# Mutations at the interface between a nanobody and a PepSY domain protein

The target was a PepSY domain-containing protein from Pseudomonadota, and the sequence used may represent a single domain of it. The site comprised an acid-rich helix and the adjoining glycine-rich loop. The binder was a 115-residue nanobody (VHH).

Target sequence: MKKIQSILMVSMLLGTISVPAMADNDERIYRENRNQYITHDKAREIAIESVGGGYVKHDDVDFEYNRQYGAHFEVEVHGQDGREYEIKIDAKTGKVLYKHQDQ

Starting nanobody: QVQLQESGGGLVQAGGSLRLSCAVSGIIVSENSMYWYRQAPGKQRELVAIILSSGTTFYADSAKGRFTISRDNTKNTVYLQMDNLKPEDTAVYYCNALVRGGEYWGQGTQVTVSS

Computed backbone of the complex, before any changes:
């Protein structure tokens, strides 16, 4: 799921403009604290390794900041085993926090 | 500007070997994941091999035991050593880099394996 697509689906309703501001907040947090975090490219590699090889589209690595996981990356991996994975990776340490096979 | 250029393809007899090269500029191969793909006529492009920045490698089932991905960091070049080639390996082989903000492909190099 892309944040932008979810924002666009809601944008036809009141409040959808503020949803782009939420995506801007996460990107702003990342940008302002970049020296504390791993890169998007590193998160992608960690995710690929965690599932034993696969493909991640360049826009399927999302930085998020929330209460449950703190600063983390969400990565969707198309595994070379043909399965889909959702991976959450700690943005400071690169530790895999969550791994779920969607299919 | 990121550029990827494959070379080393050609015509080879079944059972033979080829080494493909991918010369890379604009990014550092040792700091990025690098990929080999191939596309046979009338088929979808398929993954062949991955090398991560750590040096860890992954292979498609069709390539395991016959193909080896490697790199030379001083030449900023990625390789695909292909051994025990079969007619079904006939395809255009592509080098690929995937980074934030971009997906980069070479123009491809033709490999043709005759029986």
């Amino acid at each position: 799921m892309k944040k932008i697509q979810s924002i666009l689906m809601v944008s036809m309703l009141l409040g959808t403009i503020s949803v782009p501001a939420m995506a801007d907040n996460d990107e702003r947090i990342y940008r302002e604290n970049r020296n504390q975090y791993i890169t998007h490219d590193k998160a992608r590699e960690i995710a690929i390794e965690s599932v034993g090889g696969g493909y991640v589209k360049h826009d399927d690595v999302d930085f998020e900041y929330n209460r449950q996981y703190g600063a983390h990356f969400e990565v969707e991996v198309h595994g070379q085993d043909g399965r889909e994975y959702e991976i959450k990776i700690d943005a400071k340490t690169g530790k895999v926090l969550y791994k779920h096979q969607d299919q | 500007q990121v550029q990827l250029q494959e070379s080393g393809g050609g015509l080879v007899q079944a059972g033979g070997s080829l080494r493909l090269s991918c010369a890379v500029s604009g990014i550092i191969v040792s700091e990025n994941s690098m990929y080999w793909y191939r596309q046979a006529p009338g088929k979808q492009r398929e993954l062949v091999a991955i090398i991560l920045s750590s040096g860890t490698t992954f292979y498609a089932d069709s390539a395991k035991g016959r193909f080896t991905i490697s790199r030379d960091n001083t030449k900023n070049t990625v390789y695909l050593q292909m051994d025990n080639l079969k007619p079904e390996d006939t395809a255009v082989y592509y080098c690929n880099a995937l980074v934030r903000g971009g997906e980069y492909w070479g123009q491809g190099t033709q490999v043709t394996v005759s029986s």

Residues are numbered sequentially along each chain, without an antibody numbering scheme. The target helix presented His40, Asp41, Arg44, Glu45, Ile48 and Glu49, the loop ran from Gly52 to His58, and a separate loop supplied Gln80. All structures and binding outcomes described here were computed, and none was measured. Each design was compared with the parent sequence, meaning the best design up to that point. Mutations always refer to the binder, whose three variable loops are called CDR1, CDR2 and CDR3.

## CDR1 and CDR2 against the helix and glycine-rich loop

Within the binder, the Ile50Ser mutation decreased predicted affinity for the target. Ile50, in CDR2, had rested against target Gly53 and Gly54, and the serine variant could not be placed with confidence. Glycines leave their backbone exposed, and a short polar side chain probably covered that surface less well than isoleucine.

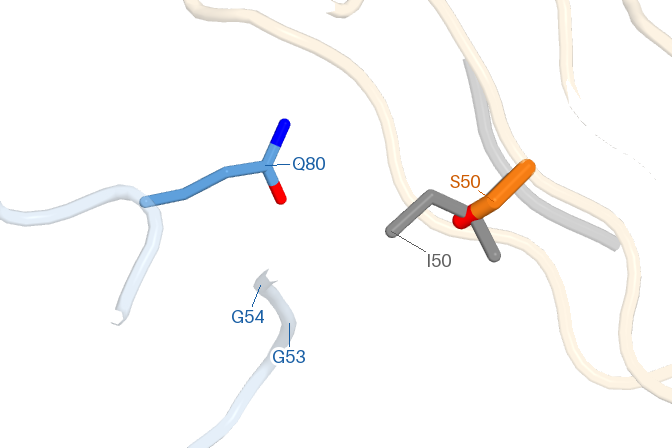
Ile50Ser with target Gly53, Gly54 and Gln80; close-ups show the old side chain in gray, the new in orange and target residues in blue. Here and below, any dashes link polar atoms that lie close in one sampled model; the text goes by what most predictions agree on, which may be fewer bonds.

On our reading of the predictions, Ser33Arg with Val99Thr was a large loss for binding. In CDR1, Ser33 had lain against target Glu45 and hydrogen-bonded to it through the backbone, while Val99 in CDR3 had only grazed target Asp41, Arg44 and His58. No reliable binding mode emerged. Arginine may have been too bulky despite its complementary charge, although the two mutations were not separated.

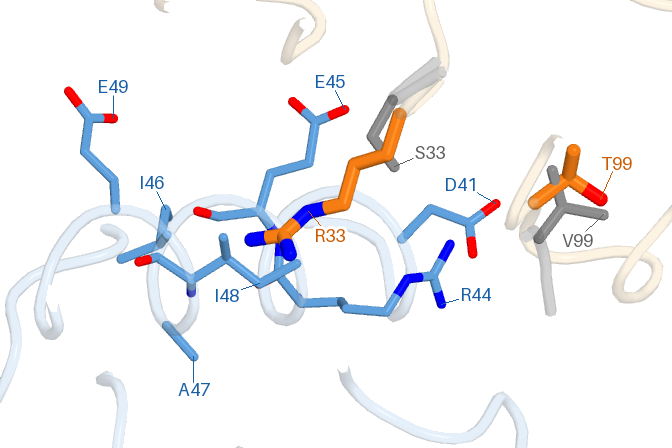
Ser33Arg and Val99Thr laid onto the parent pose, with target Asp41, Arg44, Glu45 and Ile48.

The Ser53Leu design was predicted to be a far worse binder. Ser53 in CDR2 had hydrogen-bonded to target Glu45 through both backbone and side chain, and without it the position of the nanobody became uncertain. Leucine has no hydroxyl to offer a carboxylate, which plausibly contributed, as may its greater size.

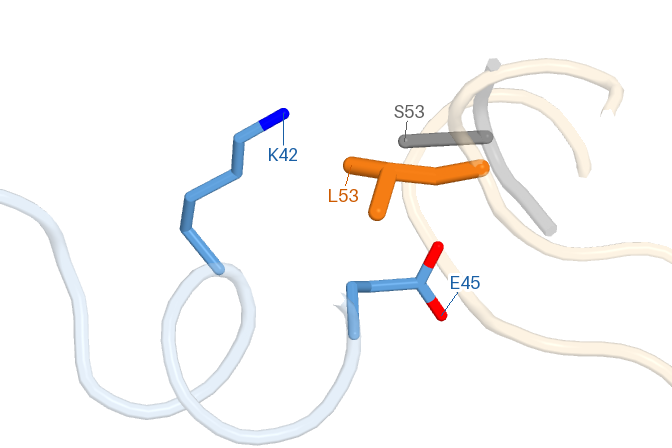
Ser53Leu with target Lys42 and Glu45.

The binder was modified through Ser33His, and its computed affinity fell sharply. The snug approach of Ser33 to target Glu45 gave way to a poorly defined complex. Together with the arginine result, this suggested that position 33 had little room for a large side chain.

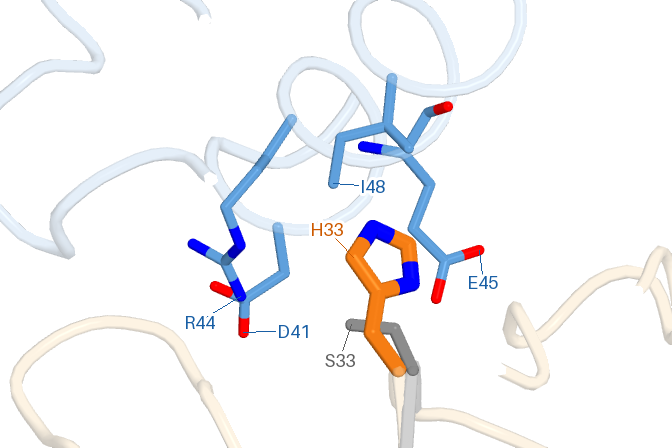
Ser33His laid onto the parent pose, with target Asp41, Arg44, Glu45 and Ile48.

## CDR3 and the neighboring binding surface

Together, Tyr35Met and Glu103Thr greatly decreased modelled affinity. Tyr35 in CDR1 had made only glancing contact with target Ile48 and Gly54, as had Glu103 in CDR3 with target Tyr55 and His58. The variant had no dependable pose. Such light contacts did not explain so large a loss.

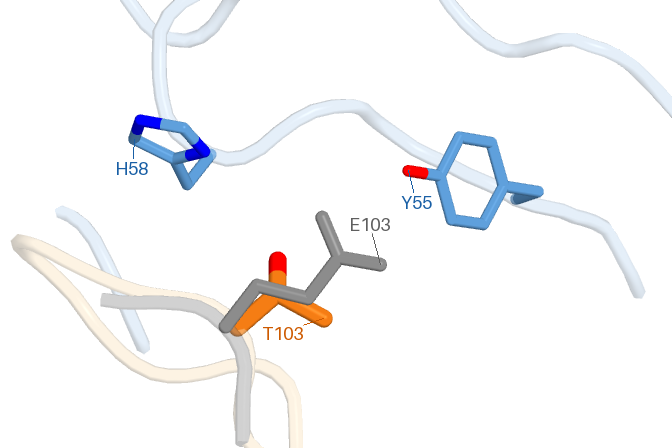
Glu103Thr laid onto the parent pose, with target Tyr55 and His58.

Judged by the predictions, Arg100Gly with Gly101Ile was a gain for binding. In CDR3, Arg100 had formed a salt bridge with target Glu27, leaned on His40 and made a backbone hydrogen bond to Asp41. Gly100 kept only the bond to Asp41 but added another to target Arg44. Position 101 still just brushed target His58.

Elsewhere, binder Leu47 reached target Gly54 and binder Phe58 reached target Ile48, while binder Leu98 withdrew from target Lys57 and His58. Moving the flexible glycine may have let CDR3 settle differently, but neither mutation could be credited alone. Both entered the parent sequence.

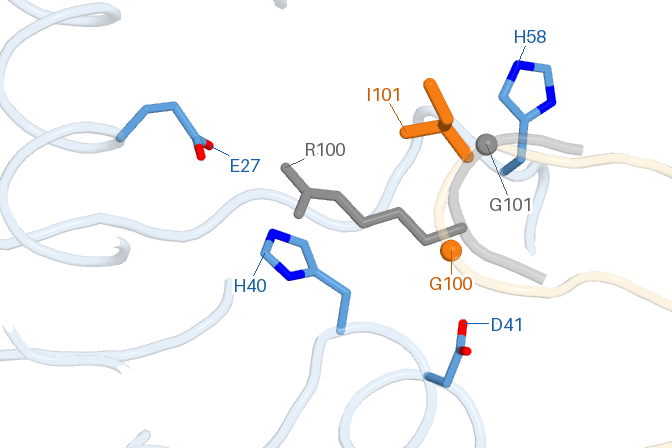
Arg100Gly and Gly101Ile with target Glu27, His40, Asp41 and His58.

The design carrying Phe58Leu and Val99Ala was expected to be a much worse binder. The ring of Phe58 in CDR2 had spanned target Ile48, Glu49, Gly52 and Gly53, where helix meets loop, whereas Val99 had scarcely reached target Asp41. The variant could not be positioned reliably. Loss of the broad aromatic face was a likely cause, though the alanine may have contributed.

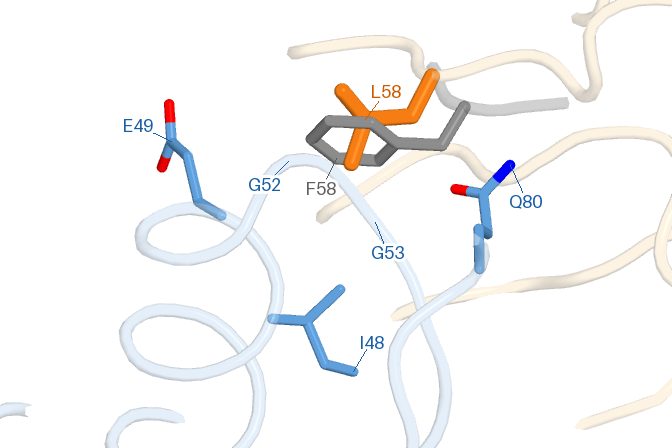
Phe58Leu with target Ile48, Glu49, Gly52, Gly53 and Gln80.

When the binder was altered through Ser53Val, Ser54Asn and Ile101His, its predicted affinity dropped steeply. No convincing complex was obtained. Ser54 and Ile101 had been marginal contacts, with target Glu45 and His58 respectively, whereas Ser53 had been hydrogen-bonded to Glu45. Given the earlier leucine result, the nonpolar valine at position 53 was the leading suspect.

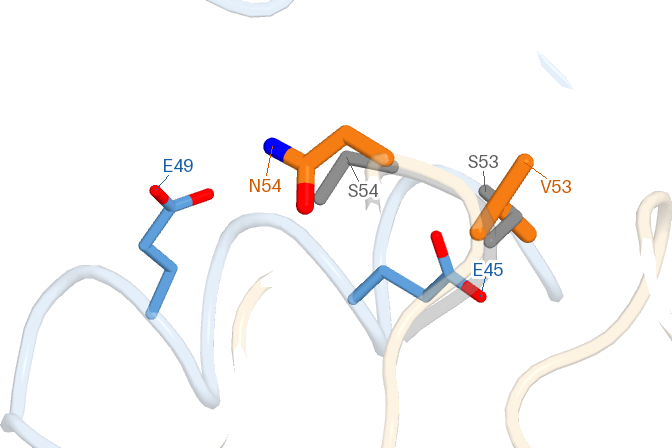
Ser53Val and Ser54Asn laid onto the parent pose, with target Glu45 and Glu49.

Within CDR2, the combination of Leu52Phe, Ser53Phe and Phe58Leu decreased computed affinity. The pose shifted. Position 52 left target Glu45 for Ile48, Glu49, Gly52 and Gly53, the patch formerly under Phe58, and Leu58 retained only Gly52. Phe53 lay against target Lys42, Glu45 and Ile46 without the serine's hydrogen bonds.

New hydrogen bonds joined binder Asn32, Tyr35 and Ser54 to target Arg44, the Gly54 backbone and Glu49, respectively. However, binder Leu47 and Ile50 lost contact with target Gly54, and binder Tyr59 lost its backbone bond to target Gln80. The new contacts apparently did not make up for those displaced.

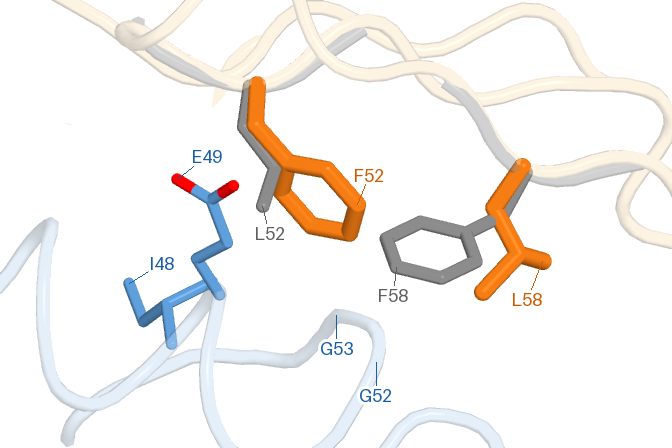
Leu52Phe and Phe58Leu, with the parent binder laid onto the new pose, beside target Ile48, Glu49, Gly52 and Gly53.

As modelled, Val99Tyr was a large loss for binding. Val99 had only skimmed target Asp41, yet the variant had no well-defined pose. That contact did not account for the result; the large ring may have crowded the interface or changed the shape of CDR3.

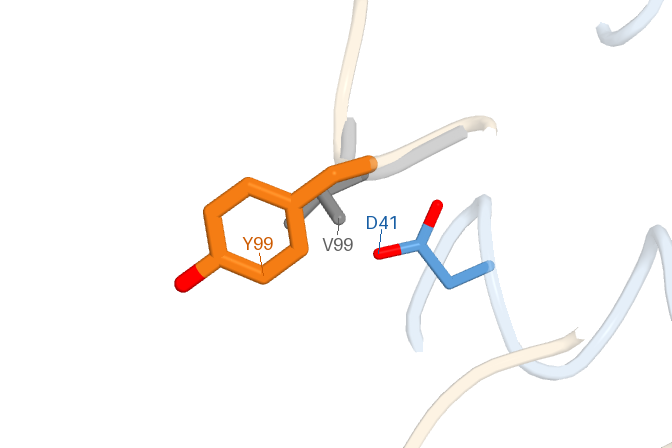
Val99Tyr with target Asp41.

Leu98Ile gave what was predicted to be a better binder. In the parent sequence, Leu98 in CDR3 had rested on target Arg44, whereas Ile98 also engaged Tyr55 and His58, bridging helix and loop. Binder Tyr35 took over the contact with target Ile48 from binder Phe58. Because the two isomers differ in branching and hardly at all in size, the gain probably reflected a better fit of shape. Ile98 was carried forward.

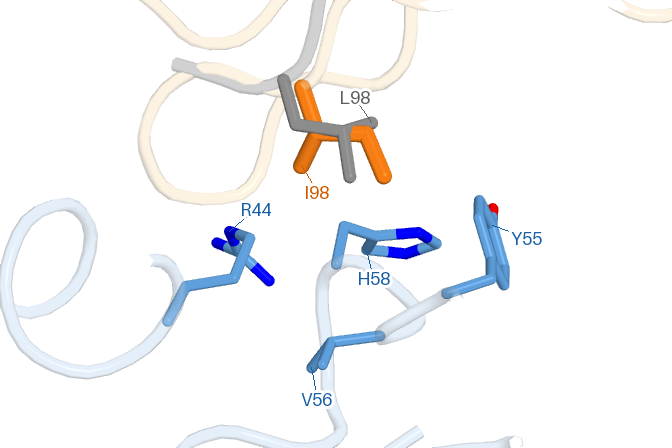
Leu98Ile with target Arg44, Tyr55, Val56 and His58.

The binder was changed through Ser53Val, Tyr59Gln and Gly100Glu, and its expected affinity fell markedly. All three positions had supplied hydrogen bonds: Ser53 to target Glu45, the Tyr59 backbone to target Gln80, and the Gly100 backbone to target Asp41 and Arg44. The variant's placement was unreliable. Replacing Ser53 may have been enough, so little could be concluded about the other mutations.

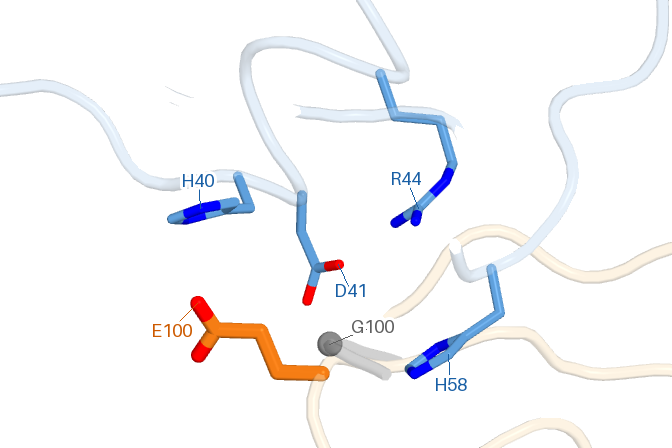
Gly100Glu with target His40, Asp41, Arg44 and His58.

## Along the helix and around target His58

The Tyr35Asp mutation in CDR1 lowered the binder's predicted affinity. Tyr35 had sat against target Ile48, whereas Asp35 made no persistent contact with the target. A short, charged side chain was presumably a poor substitute for an aromatic ring beside this hydrophobic residue.

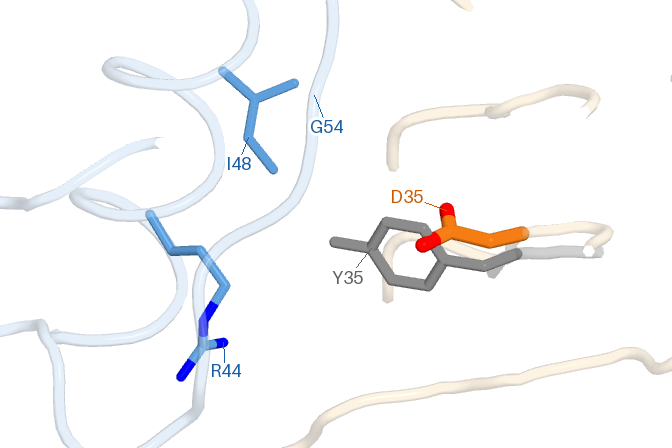
Tyr35Asp with target Arg44, Ile48 and Gly54.

By our reading, Asn32His was a gain for modelled binding. Asn32 in CDR1 had lightly touched target Glu45, and His32 lightly touched both Asp41 and Glu45. An imidazole can donate hydrogen bonds or carry a positive charge, which might suit these acids, but the contacts were too faint to establish a cause. His32 joined the parent sequence.

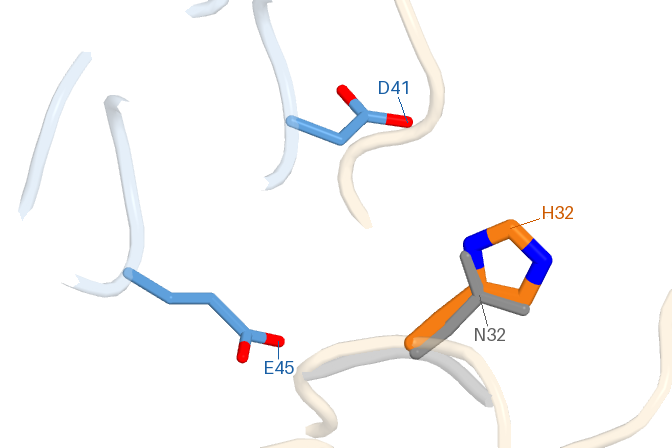
Asn32His with target Asp41 and Glu45.

Thr56Arg was predicted to be an essentially neutral change. Thr56 in CDR2 had hardly reached target Glu49, whereas Arg56 formed a salt bridge with it. The cost of desolvating the charges and ordering a long side chain may have cancelled the benefit. Threonine was retained.

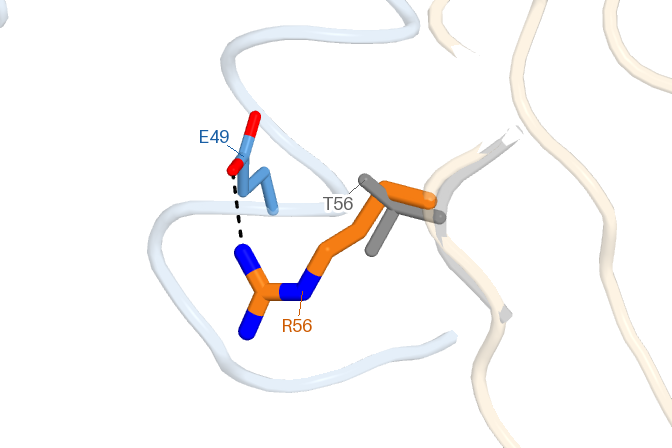
Thr56Arg with target Glu49.

The binder was modified through Ser33Ala, Gly100Asp and Ile101Gly, and its computed affinity rose. Ala33 kept the backbone hydrogen bond to target Glu45 and regained close packing against it, suggesting that the serine hydroxyl was dispensable. Asp100 kept the backbone bond to target Asp41, gave up that to Arg44 and settled against His40. The restored Gly101 turned a faint contact with target His58 into a hydrogen bond between the two backbones, perhaps aided by its flexibility.

Binder Tyr35 left target Ile48 to contact Tyr55 and hydrogen-bond to the Gly54 backbone, and binder Leu52 reached target Glu49. Binder Leu47 and Ile98 lost their contacts with target Gly54 and Arg44, respectively. The individual contributions were unresolved, and all three mutations were carried forward.

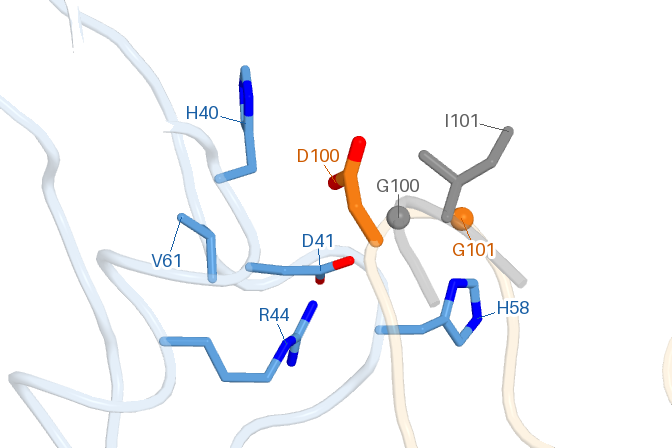
Gly100Asp and Ile101Gly with target His40, Asp41, Arg44, His58 and Val61.

Introduced together, Ser53His, Thr56Asn and Glu103Tyr greatly decreased predicted affinity. His53 preserved the hydrogen bonds to target Glu45, Asn56 gained one to target Glu49, and Tyr103 lay against target His58 and bonded to its backbone, where glutamate had made little contact. However, binder Tyr35 lost its bond to target Gly54, and both Tyr35 and Ile98 parted from target Tyr55. These losses along the loop may have outweighed the additions, though no single mutation could be blamed.

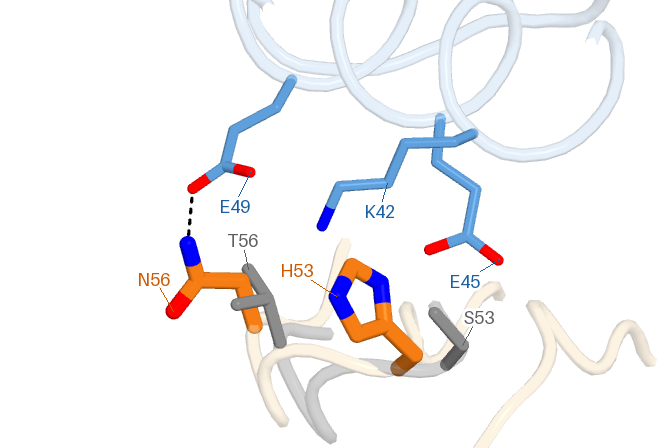
Ser53His and Thr56Asn with target Lys42, Glu45 and Glu49.

As far as the predictions showed, Glu31Thr made little difference to binding. Both residues at this CDR1 position only grazed target Glu45. Binder His32 gained a hydrogen bond to target Asp41 without evident benefit, and the parent sequence was kept.

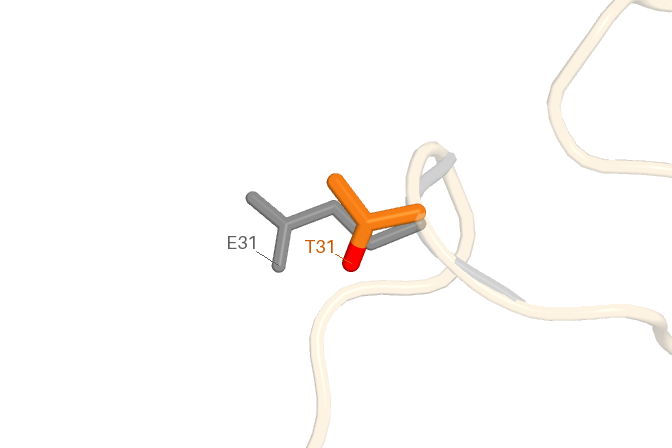
Glu31Thr, with no target residue close enough to be drawn.

## The assembled interface

The best design overall carried Asn32His, Ser33Ala, Leu98Ile and Arg100Asp relative to the starting nanobody. It was predicted to bind far better than the start, and its interface was modelled with confidence.

Final nanobody: QVQLQESGGGLVQAGGSLRLSCAVSGIIVSEHAMYWYRQAPGKQRELVAIILSSGTTFYADSAKGRFTISRDNTKNTVYLQMDNLKPEDTAVYYCNAIVDGGEYWGQGTQVTVSS

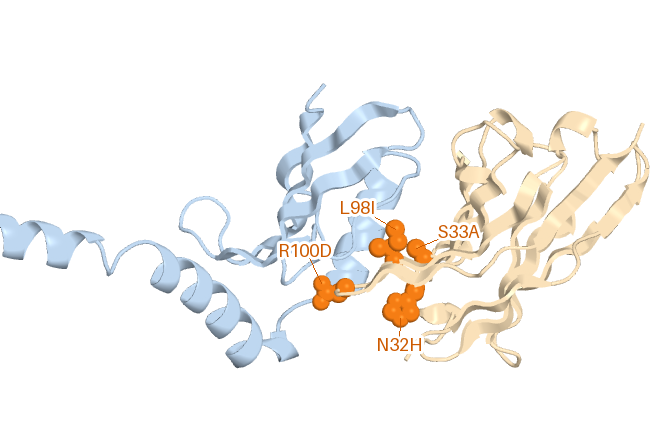
The final complex, with the target in pale blue, the binder in pale orange and side chains that differ from the start as orange spheres.

Along the helix, the predictions favored small binder residues around target Glu45: alanine or serine at position 33 and a hydrogen-bonding serine at 53, beside Leu52. Histidine was preferred to asparagine at position 32. Over the target's glycines, they favored hydrophobic and aromatic cover from Ile50 and Phe58, with Tyr35 engaging target Gly54 and Tyr55. Binder Leu47 and the Tyr59 backbone held target Gln80, although neither was tested alone.

In CDR3, the favored arrangement placed a β-branched isoleucine at 98 against target Tyr55, Lys57 and His58. Val99, Asp100 and Gly101 followed, their backbones bonding to target Arg44, Asp41 and His58, respectively.

The predictions argued against bulk at positions 33 and 99, short polar residues at 35 and 50, and replacement of Ser53. Designs lacking Phe58 also fared worse, though always with other mutations present. Added salt bridges and side-chain hydrogen bonds did not reliably help, and the modelled site appeared instead to favor close fit and backbone hydrogen bonding.